# Shaping a nanobody to a phosphatase surface

The binder covers a patch of the target made mostly of loops, edged by short stretches of helix and strand, where nonpolar side chains mix with charged ones. The target is a DSP-PTPase phosphatase fused to NAD+ kinase domain-containing protein from Pseudomonadota, possibly just one domain of it. The binder is a nanobody, numbered sequentially along its chain.

Target sequence: MGDPIDIPNWYRLDDQLTTSGQPSGEQLAAIAALGVRDVINLALHDHPRALPDEAATVAALGMRYIHIPVVFDAPTTADFERFCAAMADRGTRPVHVHCIVNARVSAFLYRYRREVLGWDEAQARPALDAIWRPGGVWARFIGDTARAELPHQMMATPPQT

Starting nanobody: QVQLVESGGGLVQPGGSLRLSCAASGSDFDYSTFGWYRQAPGKQRELVAHINRVGQGNYADSVKGRFTISRDNAKNTVYLQMNSLKPEDTAVYYCNESRLSFSGGSDDGELTTVSWGQGTQVTVSS

In silico complex, binder last:
Amino acid sequence: MGDPIDIPNWYRLDDQLTTSGQPSGEQLAAIAALGVRDVINLALHDHPRALPDEAATVAALGMRYIHIPVVFDAPTTADFERFCAAMADRGTRPVHVHCIVNARVSAFLYRYRREVLGWDEAQARPALDAIWRPGGVWARFIGDTARAELPHQMMATPPQT
Amino acid sequence: QVQLVESGGGLVQPGGSLRLSCAASGSDFDYSTFGWYRQAPGKQRELVAHINRVGQGNYADSVKGRFTISRDNAKNTVYLQMNSLKPEDTAVYYCNESRLSFSGGSDDGELTTVSWGQGTQVTVSS
């Protein structure tokens, strides 16, 4: 059984850690079929693309649901601390982490890998760059002061030719 | 004016192979994810393979192990290698370019379609 094809911005970090944008109920069933035991959602439940009653859907599929509502233009240290606690609490259970388009999640995992797991820039950066290049508050959130005054973008600025 | 041009379709016997190409114009190729979709007569368009910016491909179950998506950023081209073709693979195949964009305000980004190709016919006849 392979990874789902149609979940927005799906990105597998390893055998125990997958990420994406917002799954549907059917897509959550596919995630459960991969053996995922914990679902962490960083998006707001009132977002127009959020899945109604996601907690009930996740529970019905036999998975734990952890909701950490991260306001997109105001991520906080408290949000990050809750995320770190959820990641520690899973033990060896496979976890899926999602938001709306994987932008928040990729930034949270970059910071987690840098600050909690002690990874260097070269190890942590590729998974973030696969999704976007944070600017503004998100650049500050991940400690990227060079981009703190820049807008978000999908990737690094290409070379001029 | 972004253009996606598919090529490589045709008529092939069951068990045969085809390689589809999707040539993208423009300097934004590296920013984008790409998908191959197909539509058989009377059916809805379905995603069969997609590839992210860093070259990770994912596949529909119906084509897994038989199809391979790849990208060549130097040529601004996405490929779909289709092996072990079956009559049920008969369809028009479309290339799709999508990109995460941030439009105003405090909302999340959105994956939006930048462009669709016009399609290339693949026919697998016994």

All structures and effects here come from comparing computer predictions, not from measurements. Each mutant is built on and compared with the template, the best design so far. Mutations always refer to the binder.

## 1. D30Y+G109F

Asp30 in CDR1 grazes the target's Met155, while the backbone of Gly109 in CDR3 hydrogen-bonds to the target's Arg49.

The pair is predicted to diminish binding sharply, leaving no reliable pose. A ring may not fit where glycine lets the backbone approach Arg49, though Tyr30 could also be responsible.

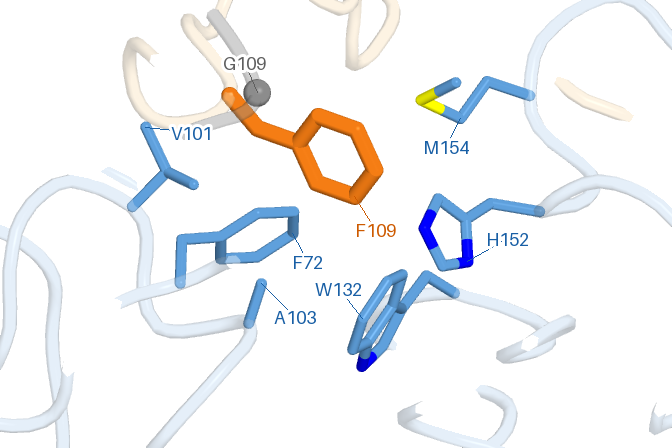
G109F near the target's Phe72, Val101 and Trp132, with the old side chain gray, the new one orange and target residues blue. These views use one predicted model apiece and draw its polar contacts as dashes; the description keeps to bonds found in a majority of the models.

## 2. L100Y+F102L+L111A

These CDR3 residues all make nonpolar contacts with the target: Leu100 with Val101 and Met154, Phe102 with Phe72, Trp132 and His152, and Leu111 with Pro8 and Asn9.

By the model, this mutant is far less likely to bind and cannot be placed with confidence. Enlarging one side chain while shrinking two probably spoils the loop's fit.

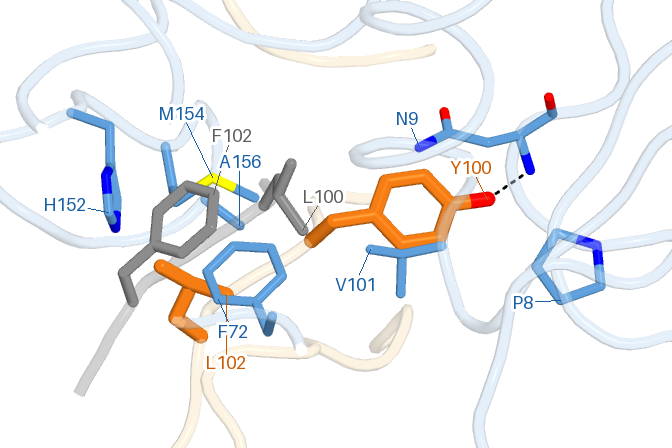
L100Y and F102L with the target's Phe72, Val101, His152 and Met154.

## 3. Y31F+R53V

Tyr31 in CDR1 rests on the target's Met155. Arg53 in CDR2 lies against the target's Met154 and Met155 and hydrogen-bonds to the backbone of its Asp129.

Together the mutations are predicted to boost binding, and the mutant becomes the template. Phe31 touches both methionines, Val53 meets the target's Ala130, and the binder's Leu100 reaches the target's Ile131. Nonpolar packing may outweigh the lost hydrogen bond, but neither mutation can be credited alone.

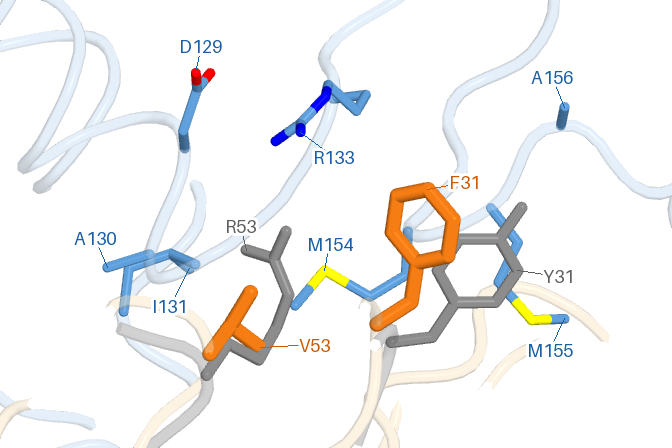
Y31F and R53V beside the target's Asp129, Ala130, Met154 and Met155.

## 4. N58W+L111I

Asn58 in CDR2 touches the target's Ile5, and Leu111 now contacts the target's Asn9.

This combination is predicted to be helpful, so both mutations enter the template. Trp58 spreads over the target's Ile5, Trp10, Tyr11 and Arg12, and Ile111 over its Pro8, Asn9 and Val101. In the framework, Leu47 gains the target's Asp6 and Asp61 gains its Gly2. The broad indole and the reshaped aliphatic side chain plausibly bury more surface.

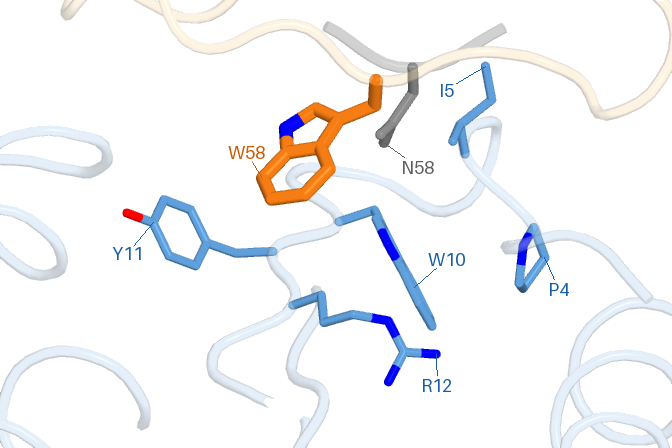
N58W with the target's Ile5, Trp10, Tyr11 and Arg12.

## 5. V53I+G105S+S106D

Val53 sits against the target's Ala130. Gly105 and Ser106 in CDR3 have no lasting contact with the target.

The model finds this mutant more likely to bind, making it the new template. Ile53 stays on Ala130 and Ser105 remains free, but Asp106 forms a salt bridge with the target's Arg49. The binder's Phe102 also reaches the target's Ala103. The charge pair may contribute, although it is not tested alone.

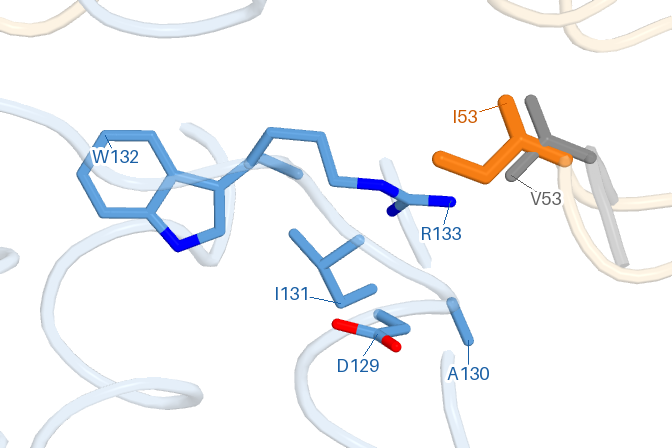
V53I near the target's Asp129, Ala130 and Ile131.

## 6. F31R+L100F+D108T

Phe31 contacts the target's Met155. Leu100 lies on the target's Val101 and makes a backbone hydrogen bond to its Gln153. Asp108 in CDR3 forms a salt bridge with the target's Arg104, hydrogen-bonds to its His47 and touches its Ile100.

These changes are predicted to be very harmful, and no dependable pose emerges. Threonine cannot keep the salt bridge, arginine brings charge to a methionine contact, and phenylalanine may crowd position 100. Any of these could matter.

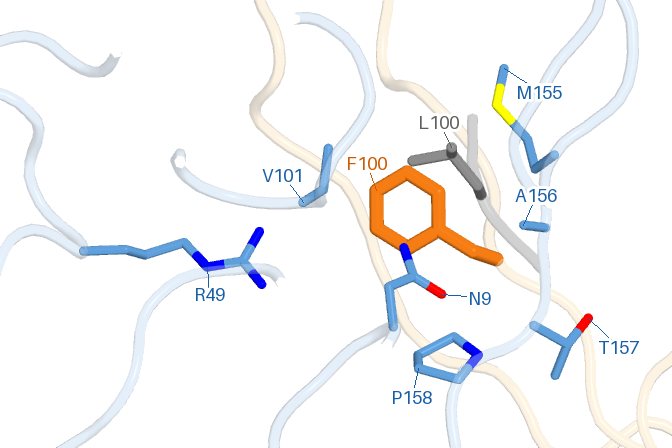
L100F near the target's Asn9, Val101 and Met155.

## 7. Y59N+F102Y

Tyr59 in CDR2 only brushes the target's Ile5. Phe102 nestles among the target's Phe72, Ala103, Trp132, His152 and Gln153.

Predicted binding falls steeply, with no confidently modelled complex. The added hydroxyl may lack room or a partner in this aromatic pocket. Alternatively, losing Tyr59 could unsettle the nanobody itself.

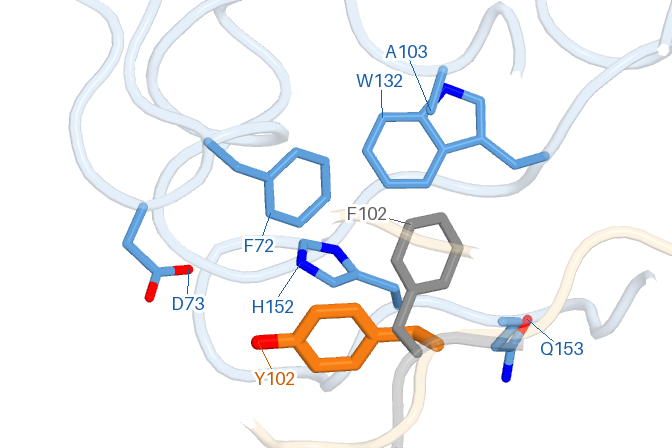
F102Y among the target's Phe72, Ala103, Trp132 and His152.

## 8. F102R+D108N

Here the mutations replace the ring beside the target's Phe72 and Trp132 and the acid paired with its Arg104.

The mutant is much less likely to bind, by the model, and its placement is uncertain. Burying arginine is probably costly, and asparagine keeps aspartate's shape without its charge.

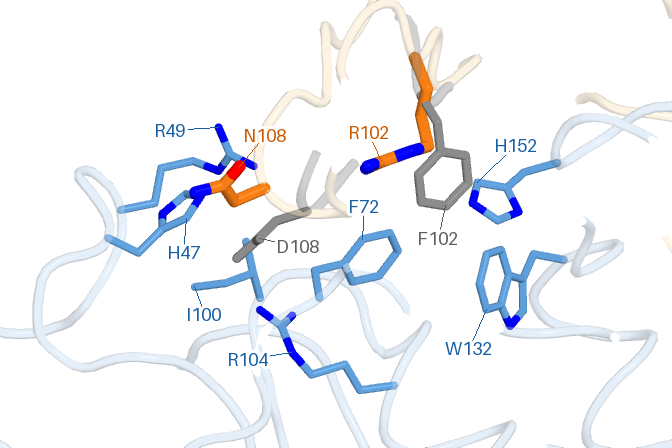
F102R and D108N, overlaid on the template's pose, with the target's His47, Phe72, Arg104 and Trp132.

## 9. F102G+D106S

Phe102 occupies the target's aromatic pocket, and Asp106 pairs with the target's Arg49.

A large loss of binding is predicted, without a trustworthy pose. Glycine would empty the pocket and loosen the loop. It is the likelier cause, since earlier templates dock with serine at 106.

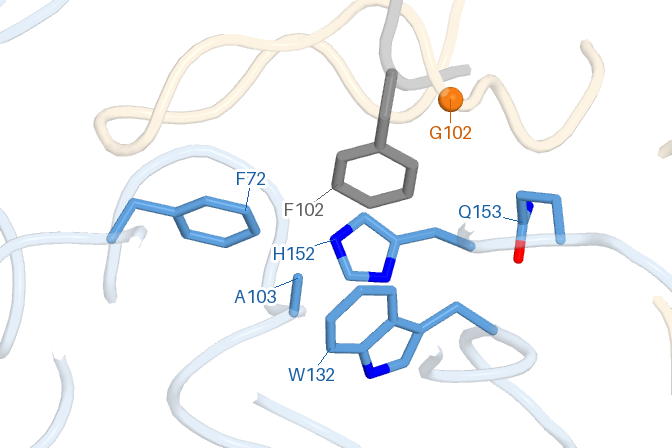
F102G, overlaid on the template's pose, with the target's Phe72, Trp132 and His152.

## 10. F102Y+D108Q

Phe102 faces the target's Phe72 and Trp132, while Asp108 engages its His47 and Arg104.

The model predicts severe harm and settles on no convincing pose. Both mutants carrying Tyr102 fare badly, which suggests the hydroxyl is unwelcome, but neutral glutamine also removes a salt bridge.

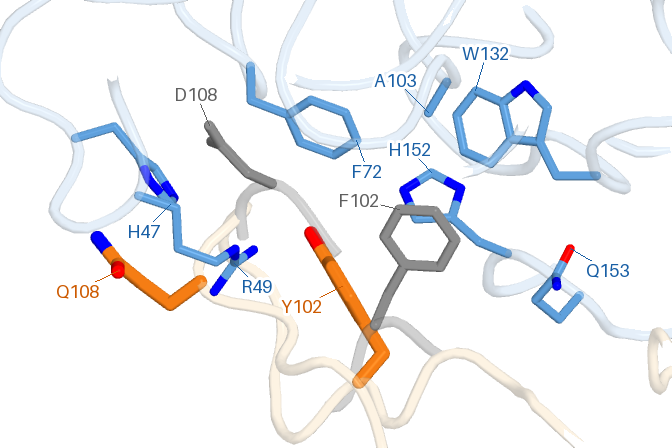
F102Y and D108Q, overlaid on the template's pose, with the target's His47, Phe72 and Trp132.

## 11. F31Y+I53M

Phe31 leans on the target's Met155, and Ile53 on its Ala130.

The pair is predicted to be harmless but no help, so the template stays. Tyr31 keeps Met155, while Met53 trades Ala130 for the target's Ile131 and Met154. The binder's Phe102 loses the target's Ala103. Gains and losses may simply cancel.

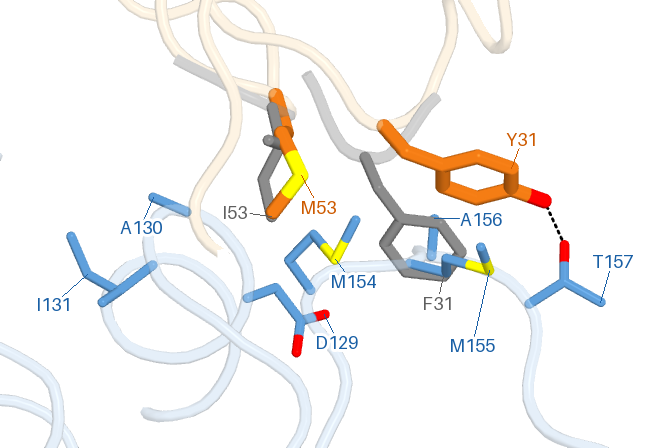
F31Y and I53M near the target's Ala130, Ile131, Met154 and Met155.

## 12. D106M+D108A

Asp106 and Asp108 form salt bridges with the target's Arg49 and Arg104, respectively.

Removing both charges is predicted to diminish binding greatly, and the pose becomes unreliable. With Phe102 untouched, this suggests that the acids matter in their own right: nonpolar side chains cannot balance the arginines.

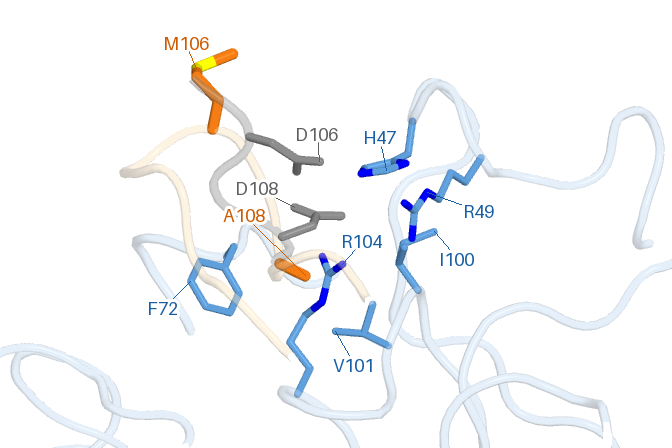
D106M and D108A with the target's His47, Arg49, Ile100 and Arg104.

## 13. F31Y+I53L

Phe31 and Ile53 again start out against the target's Met155 and Ala130.

This mutant is predicted to boost binding and takes over as the template. Tyr31 and Leu53 keep those partners, and the binder's Asn52 now also meets Ala130. Mutant 11 differs only at position 53, so the model prefers leucine to methionine there. Leucine's shape may seat CDR2 better against the helix, though the contacts change little.

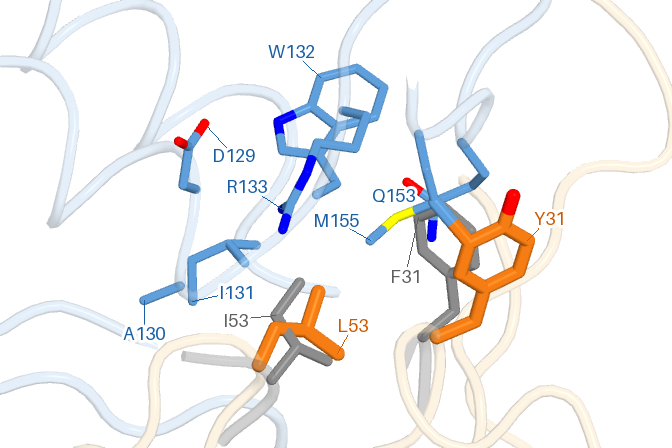
F31Y and I53L near the target's Asp129, Ala130 and Met155.

## 14. S105W+D106S+D108S

In this template, Ser105 skims the target's Asp73, and Asp106 has no persistent partner. Asp108 retains its salt bridge to the target's Arg104 and touches its His47 and Ile100.

Binding is predicted to suffer heavily, with no credible pose. Since Asp106 is already unpaired, suspicion falls on losing Asp108 or adding bulky Trp105.

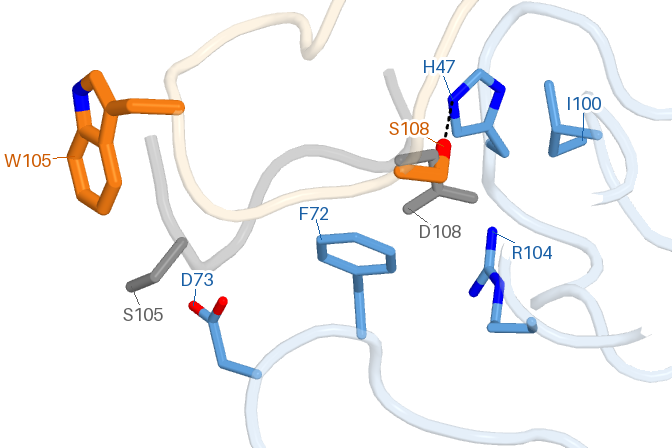
S105W and D108S with the target's His47, Asp73, Ile100 and Arg104.

## 15. F102S+D107S+G109I

Phe102 fills the target's aromatic pocket, Asp107 lightly touches its Phe72, and the Gly109 backbone bonds to its Arg49.

By the model, the mutant is far less likely to bind, and its pose shifts. Ser102 only grazes Phe72 and Ser107 makes no stable contact, while Ile109 lands on the target's Phe72 and Val101 and Leu100 reaches its Trp132. The binder's Tyr31, Asp108 and Ile111 lose the target's Met155, Ile100 and Asn9, respectively. The new packing apparently cannot replace the aromatic anchor and the contacts lost around it.

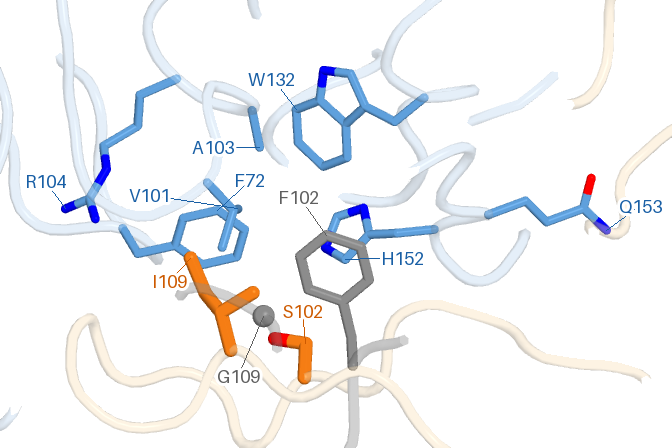
F102S and G109I among the target's Phe72, Val101, Trp132 and His152.

## What this target wants

The best design is mutant 13, which carries R53L+N58W+G105S+S106D+L111I relative to the start. It is predicted to bind far better than the starting nanobody, with a confidently modelled interface.

Final nanobody: QVQLVESGGGLVQPGGSLRLSCAASGSDFDYSTFGWYRQAPGKQRELVAHINLVGQGWYADSVKGRFTISRDNAKNTVYLQMNSLKPEDTAVYYCNESRLSFSGSDDDGEITTVSWGQGTQVTVSS

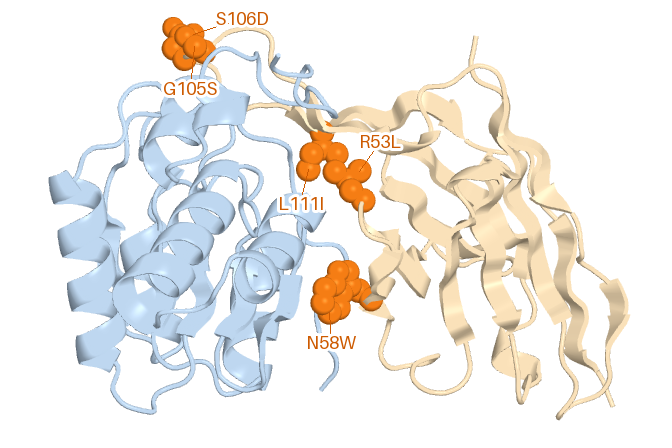
The final complex, with the target pale blue, the binder pale orange and side chains that differ from the start as orange spheres.

In CDR3, the predictions favor phenylalanine at 102 for the target's pocket around Phe72, Trp132 and His152, and aspartate at 108 for its Arg104. They favor aliphatic side chains at 100 and 111 against the target's Val101, and glycine at 109, whose backbone meets the target's Arg49. Aspartate at 106 is less certain, because its salt bridge does not persist.

Elsewhere, the model favors tryptophan at 58 across the target's Ile5 and Trp10 to Arg12, leucine at 53 on its Ala130, and tyrosine or phenylalanine at 31 on its Met155.

The predictions argue against replacing Phe102, neutralizing Asp108 or adding bulk at 100 and 109, although each was tried only alongside other mutations. The predicted gains all come from keeping that CDR3 core and refining the positions around it.